# Side-chain substitutions in a minibinder against a Burkholderia tyrosinase copper-binding domain-containing protein

Target sequence, possibly one domain of the protein: MPAEILDPLFIRYHLALDFLRAGSTDASHVVTLAEVLIVSCALSDLGSGDLSPEGVAAIEGALLECHENGTRTGSWVLSGEGYGVLCALLELHESQLRAAPLHLVMKANKELLRRQCSAPHCAIGKAA

Starting 64-residue minibinder: SYFTPEEKEEIADHLLRPALKATPGKAEMAIEIIQENGDDIIELYGEDFYELLLAKFRKVAAKE

Modelled complex:
């Protein structure tokens, strides 16, 4: 993907992660990072990057814990361990998007859209 | 949130890393995004952190 698209995107992703380090007032940043995970998994399945099943489980666990805490307390906060695994996800995802052919990125984004349409009641993310 | 000044510096440097791999034009773009999110940054990290973050990116942008 062109650098003019990727650079602002990853600044926004890292900012979202930093909001979750402090404790966000809503679920929007958890949704953003869950979407990153879905696209990263789809790219790994297409042969772009390597996201292990253990890595996926750790990231999913961190996002789910953050979301459960947020709905209970009003503060969406990542643990120190959760912050660390999400940092690693963002490093991997940037590497994937810089290296992957555009048609694979489009295919991975279609998988994200398919999941959003199939699950209108998102368990992680927006309450809408 | 009660972050120490050292923790705030580390968080600012973490956000800078994607922009610092880039040209000064990326730093100008990052400043716009930081300003767009300024109210949230100030609410969660404080005004002193917001000004520190902008100062770091403005220094990079000024090297064009």
């Amino acid at each position: 993907m062109p650098a003019e698209i990727l650079d602002p995107l990853f600044i926004r992703y890292h900012l979202a992660l930093d909001f979750l380090r402090a404790g966000s007032t809503d679920a929007s940043h958890v949704v953003t990072l869950a979407e990153v995970l879905i696209v990263s998994c789809a790219l790994s399945d297409l042969g772009s990057g390597d996201l292990s099943p253990e890595g996926v489980a750790a990231i999913e666990g961190a996002l789910l814990e953050c979301h459960e805490n947020g709905t209970r307390t009003g503060s969406w906060v990542l643990s120190g361990e959760g912050y660390g695994v999400l940092c690693a996800l963002l490093e991997l995802h940037e590497s994937q998007l810089r290296a992957a052919p555009l048609h694979l990125v489009m295919k991975a984004n279609k998988e994200l859209l398919r999941r959003q349409c199939s699950a209108p009641h998102c368990a992680i993310g927006k309450a809408a | 949130s009660y972050f120490t000044p050292e923790e705030k510096e580390e968080i600012a440097d973490h956000l800078l890393r994607p922009a610092l791999k880039a040209t000064p034009g990326k730093a100008e773009m990052a400043i716009e995004i930081i300003q767009e999110n300024g109210d949230d940054i100030i609410e969660l990290y404080g005004e002193d952190f917001y000004e520190l973050l902008l100062a770091k990116f403005r220094k990079v942008a000024a090297k064009e």

The site on this Burkholderia protein was largely helical. Target residues P8, I11, L15, F19 and A22 formed a nonpolar strip, bordered by the charged D7, R12, D18 and R21. The binder laid two helices along it, the first against target H14, L15 and R21, and the second reaching from target D7 to A22.

All structures and effects on binding described here were computed, not measured. Each step was compared with the baseline, the best design up to that point. Substitutions always refer to the binder.

## Step 1: Y2K

Y2K was predicted to be very helpful and entered the baseline. The tyrosine, in the binder's opening loop, had made no steady contact. Lysine rested against target A22 and hydrogen-bonded to its backbone, probably securing this edge of the interface.

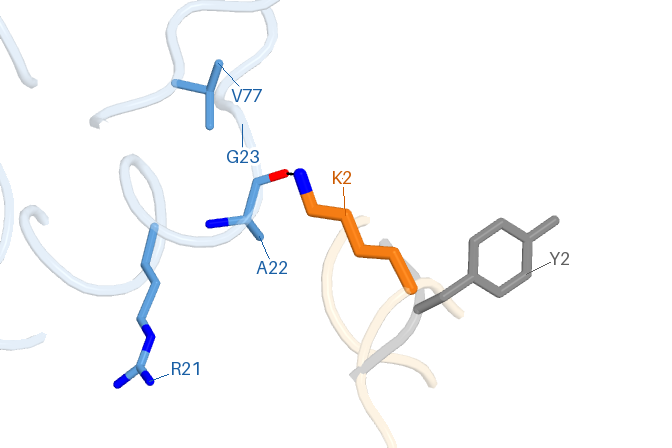
Y2K near target R21, A22 and G23, with the old side chain gray, the new one orange and target residues blue. Throughout, dashed lines are the polar contacts of just the one model drawn; the description keeps to bonds found in a majority of the models.

## Step 2: A19I

A19I was predicted to be harmful. In the first helix, alanine had no lasting contact, whereas isoleucine reached target I11 and H14. Other contacts formed too, but binder F3 and I11 left target R21, and binder T23 lost its hydrogen bond to target D7. The added bulk may have shifted the helix.

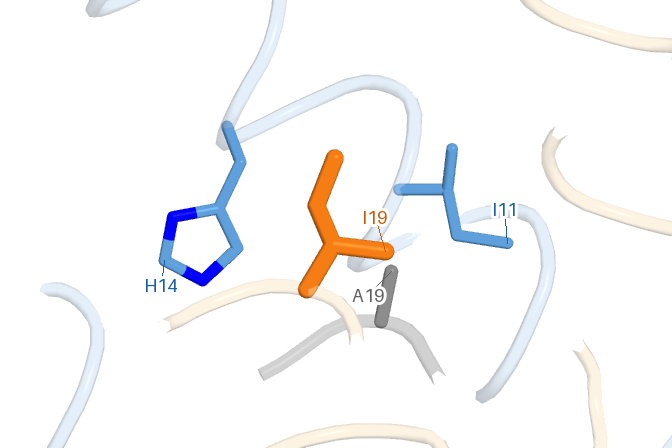
A19I beside target I11 and H14.

## Step 3: L15Y+A30V

The prediction for L15Y+A30V was strongly harmful. Binder L15 had lain against target H14 and L15, and binder A30, in the second helix, against target I11. The variant could not be placed reliably. Either larger side chain might have crowded the interface.

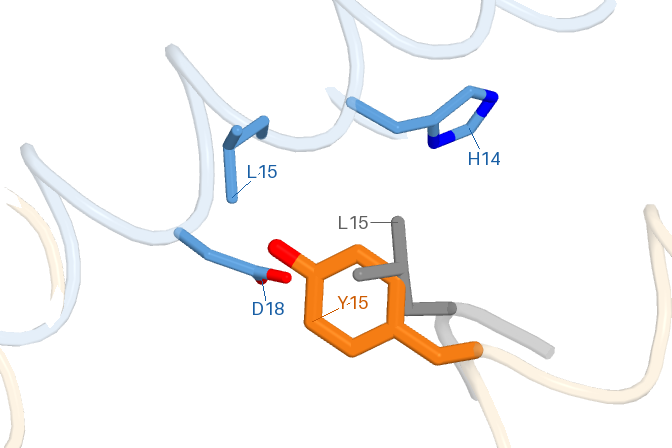
L15Y overlaid on the baseline pose, with target H14, L15 and D18.

## Step 4: I41F

I41F was predicted to be very harmful. Like the isoleucine, the phenylalanine on the second helix touched target L15 and F19, so the contacts did not explain the result.

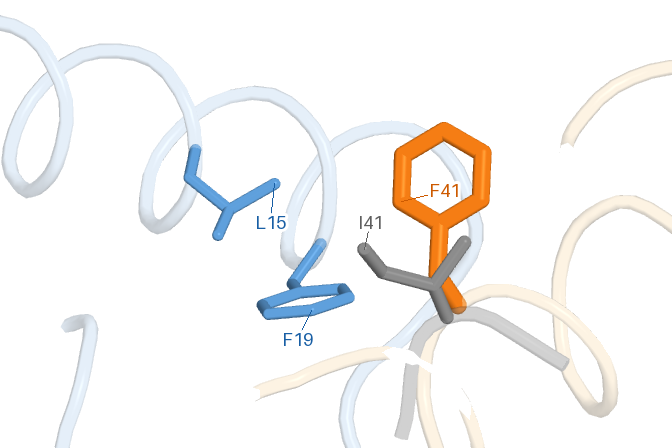
I41F beside target L15 and F19.

## Step 5: A30F+Y45N

Together, A30F+Y45N were predicted to be severely harmful. Binder A30 had met target I11, while binder Y45 had covered target D18 and A22 and hydrogen-bonded to the D18 backbone. No dependable arrangement emerged, perhaps through excess bulk at position 30, lost reach at 45, or both.

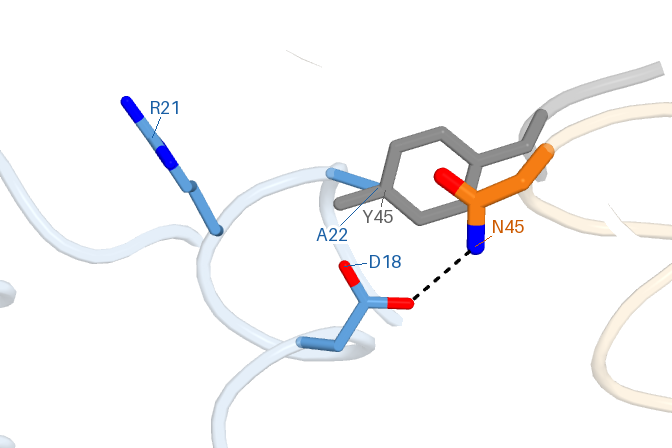
Y45N with target D18, R21 and A22.

## Step 6: F3H+A19G

F3H+A19G was predicted to be highly harmful. The loop residue F3 had contacted target R21 and A22, but histidine kept only A22. Glycine at 19 merely grazed target E94. Reduced nonpolar contact or a helix loosened by glycine could have been responsible.

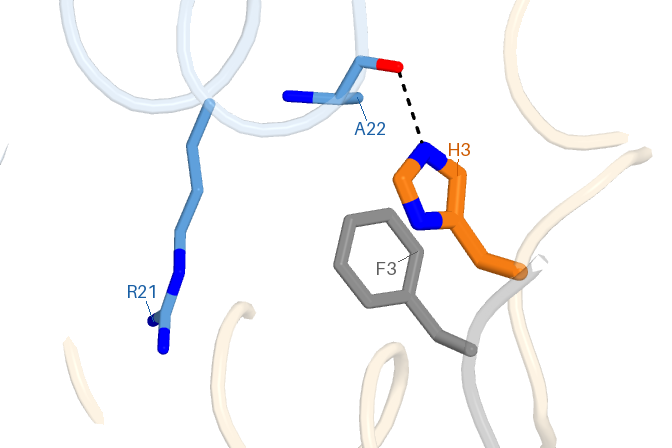
F3H near target R21 and A22.

## Step 7: L15F+A30G

A large harmful effect was predicted for L15F+A30G. Phenylalanine met target L15 and D18 but gave up leucine's contact with target H14, and glycine scarcely reached target I11, where alanine had fitted. Either change could have weakened the central packing.

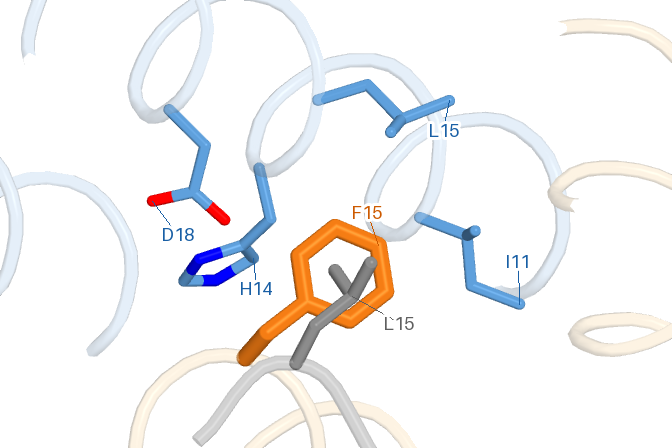
L15F among target I11, H14, L15 and D18.

## Step 8: I33T

I33T was predicted to be strongly harmful. From the second helix, isoleucine had nestled among target P8, I11 and R12. With threonine the binder's placement became uncertain, suggesting that a smaller, polar side chain could not fill this largely nonpolar space.

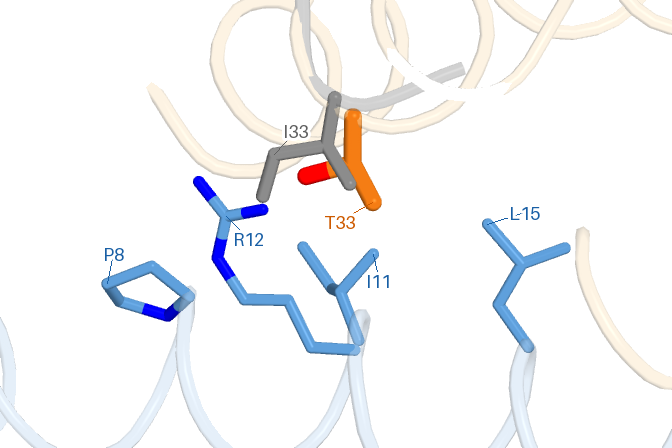
I33T overlaid on the baseline pose, with target P8, I11, R12 and L15.

## Step 9: I11Q

For I11Q, the prediction was very harmful. Isoleucine in the first helix had leaned on target R21, whereas glutamine only brushed target D18 and R21. Arginine has a hydrocarbon stem, which a nonpolar partner probably covered better.

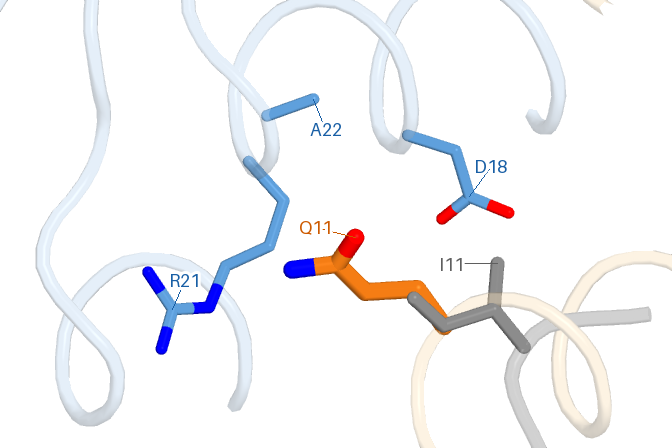
I11Q near target D18, R21 and A22.

## Step 10: F3M

F3M was predicted to be severely harmful. Phenylalanine had rested on target R21 and A22, but methionine found no stable contact. Nonpolar character alone seemed insufficient, and the broad, rigid ring may have mattered.

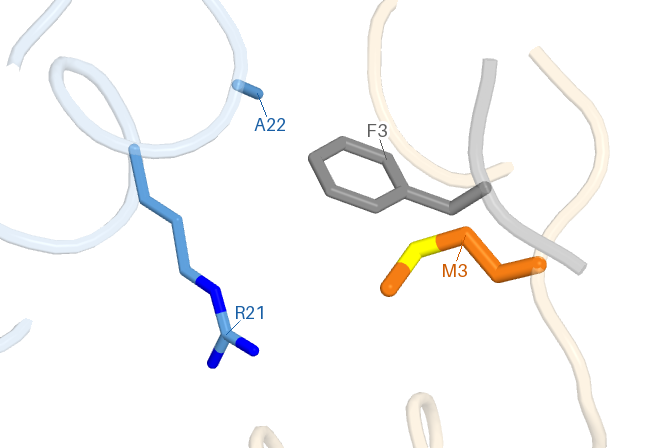
F3M with target R21 and A22.

## Step 11: K2F+L15H

The pair K2F+L15H was predicted to be highly harmful. It removed the lysine that bonded to the backbone of target A22 and put a more polar ring where leucine had met target H14 and L15. No reliable complex resulted, and the two effects could not be separated.

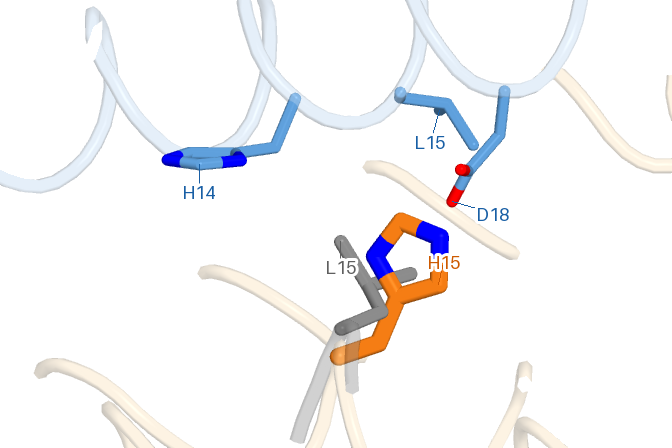
L15H overlaid on the baseline pose, with target H14, L15 and D18.

## Step 12: I11K

I11K was predicted to be very harmful. Isoleucine had lain against target R21, and the lysine variant had no well-defined placement. As with glutamine, lost nonpolar contact was a plausible cause, possibly compounded by repulsion from the arginine.

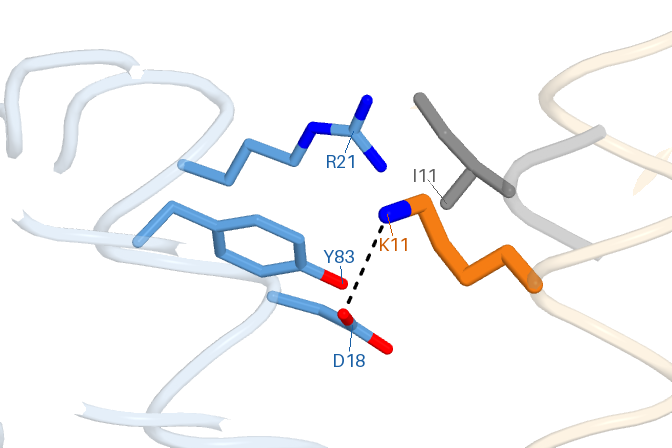
I11K near target D18, R21 and Y83.

## Step 13: N37A

A harmful effect was predicted for N37A. In the baseline, this second-helix asparagine had fitted against target L15 and F19, which alanine hardly reached. Although polar, it apparently filled useful space.

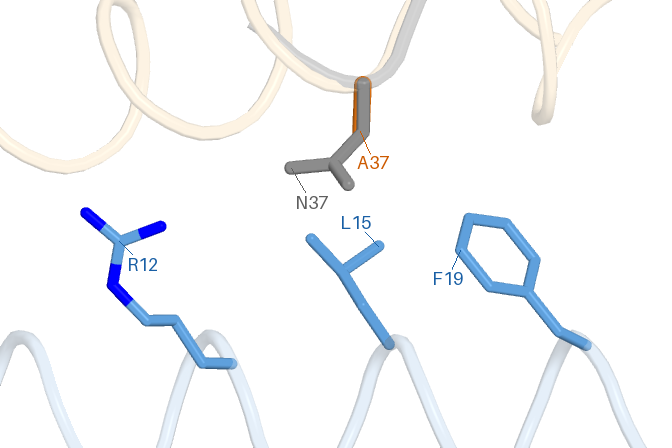
N37A with target R12, L15 and F19.

## Step 14: M29R+E43G

M29R+E43G was predicted to be strongly harmful. Binder M29 had covered target D7 and P8, while binder E43 had no steady partner. The variant's position was unresolved. Arginine may have disturbed the packing, or glycine may have destabilized the second helix.

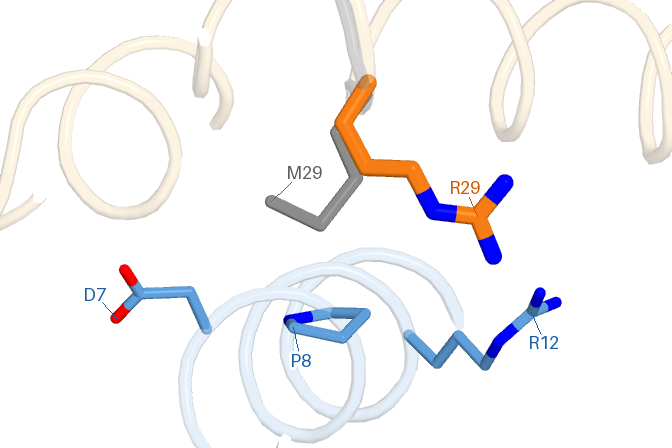
M29R overlaid on the baseline pose, with target D7, P8 and R12.

## Step 15: H14D+A19I

H14D+A19I was predicted to be very helpful, and both substitutions joined Y2K in the baseline. Histidine in the first helix had only skimmed target Y83 and C87, whereas aspartate settled against target R21 in a salt bridge. Isoleucine at 19 again reached target I11 and H14. Binder K21 also paired with target E91, and the backbone of binder A22 hydrogen-bonded to target R98.

Since A19I alone had been predicted to be harmful on the same baseline, adding the aspartate made the difference, plausibly through its charge pair. Whether it needed the isoleucine was not tested.

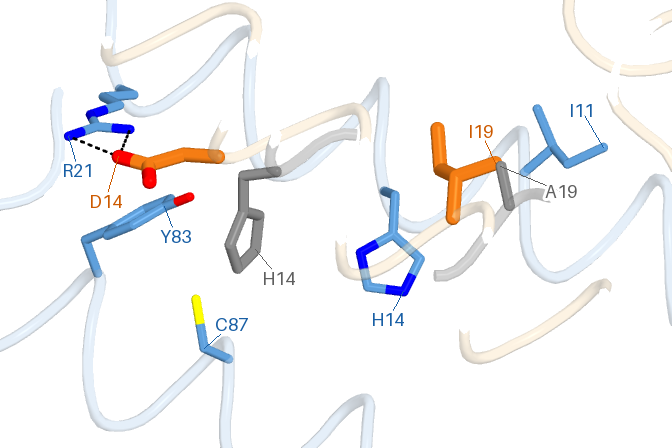
H14D+A19I with target I11, H14, R21, Y83 and C87.

## Step 16: D14E+D40N

D14E+D40N was predicted to be harmless but brought no gain, so the baseline stood. Glutamate preserved the salt bridge to target R21, and asparagine at 40 touched target F19 as aspartate had. Either acid seemed acceptable at 14, and charge appeared dispensable at 40.

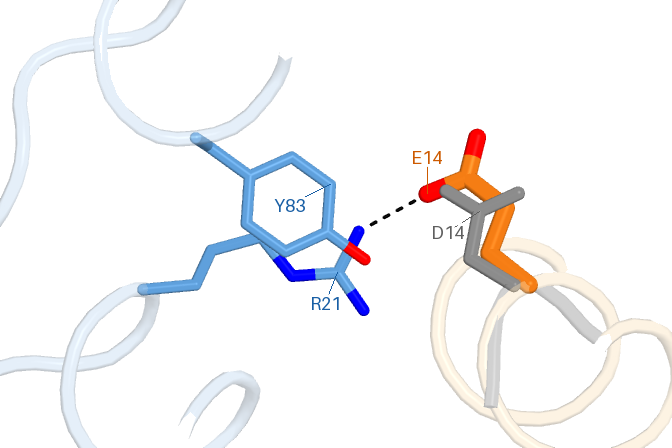
D14E near target R21 and Y83.

## Step 17: L15A

L15A was predicted to be severely harmful. Leucine had spanned target H14, L15 and D18, but alanine kept only a glancing contact with D18. The truncation probably left a gap at the center of the interface.

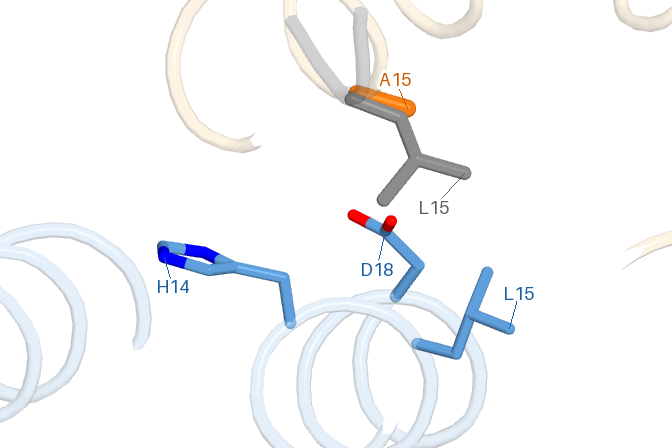
L15A with target H14, L15 and D18.

## The resulting design

The best design carried Y2K+H14D+A19I. It was predicted to be far better than the start, and its interface was modelled with confidence.

Its sequence: SKFTPEEKEEIADDLLRPILKATPGKAEMAIEIIQENGDDIIELYGEDFYELLLAKFRKVAAKE

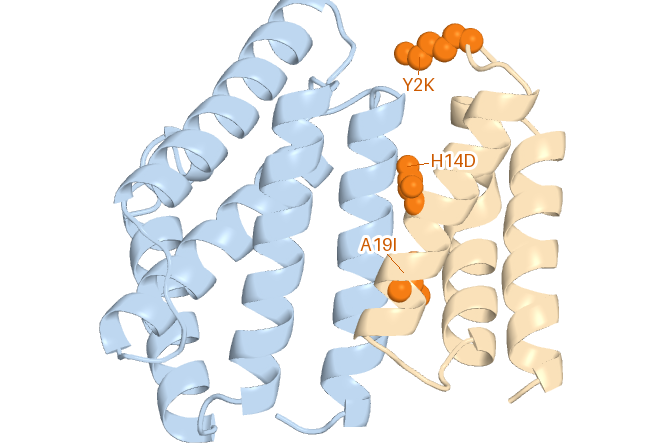
The whole final complex, with the target pale blue, the binder pale orange and the side chains changed by Y2K+H14D+A19I as orange spheres.

## What this target wants from a binder

The predictions favored closely fitted side chains along the target's nonpolar strip: leucine at binder position 15, isoleucine at 33 and 41, and asparagine over alanine at 37. Near target R21 and A22, they favored phenylalanine at binder position 3 and isoleucine at 11. Binder M29, A30 and Y45 also lined the interface, but they were changed only in pairs, so their individual importance remained uncertain.

At the rim, the predictions favored lysine at binder position 2, reaching the backbone of target A22, and an acid at 14, pairing with target R21. The acid was tried only alongside isoleucine at 19.

The changes to avoid were shrinking the central side chains, replacing nonpolar contacts with polar or charged groups, and introducing aromatic bulk along the strip. Extra contact alone did not ensure a predicted gain, as A19I showed.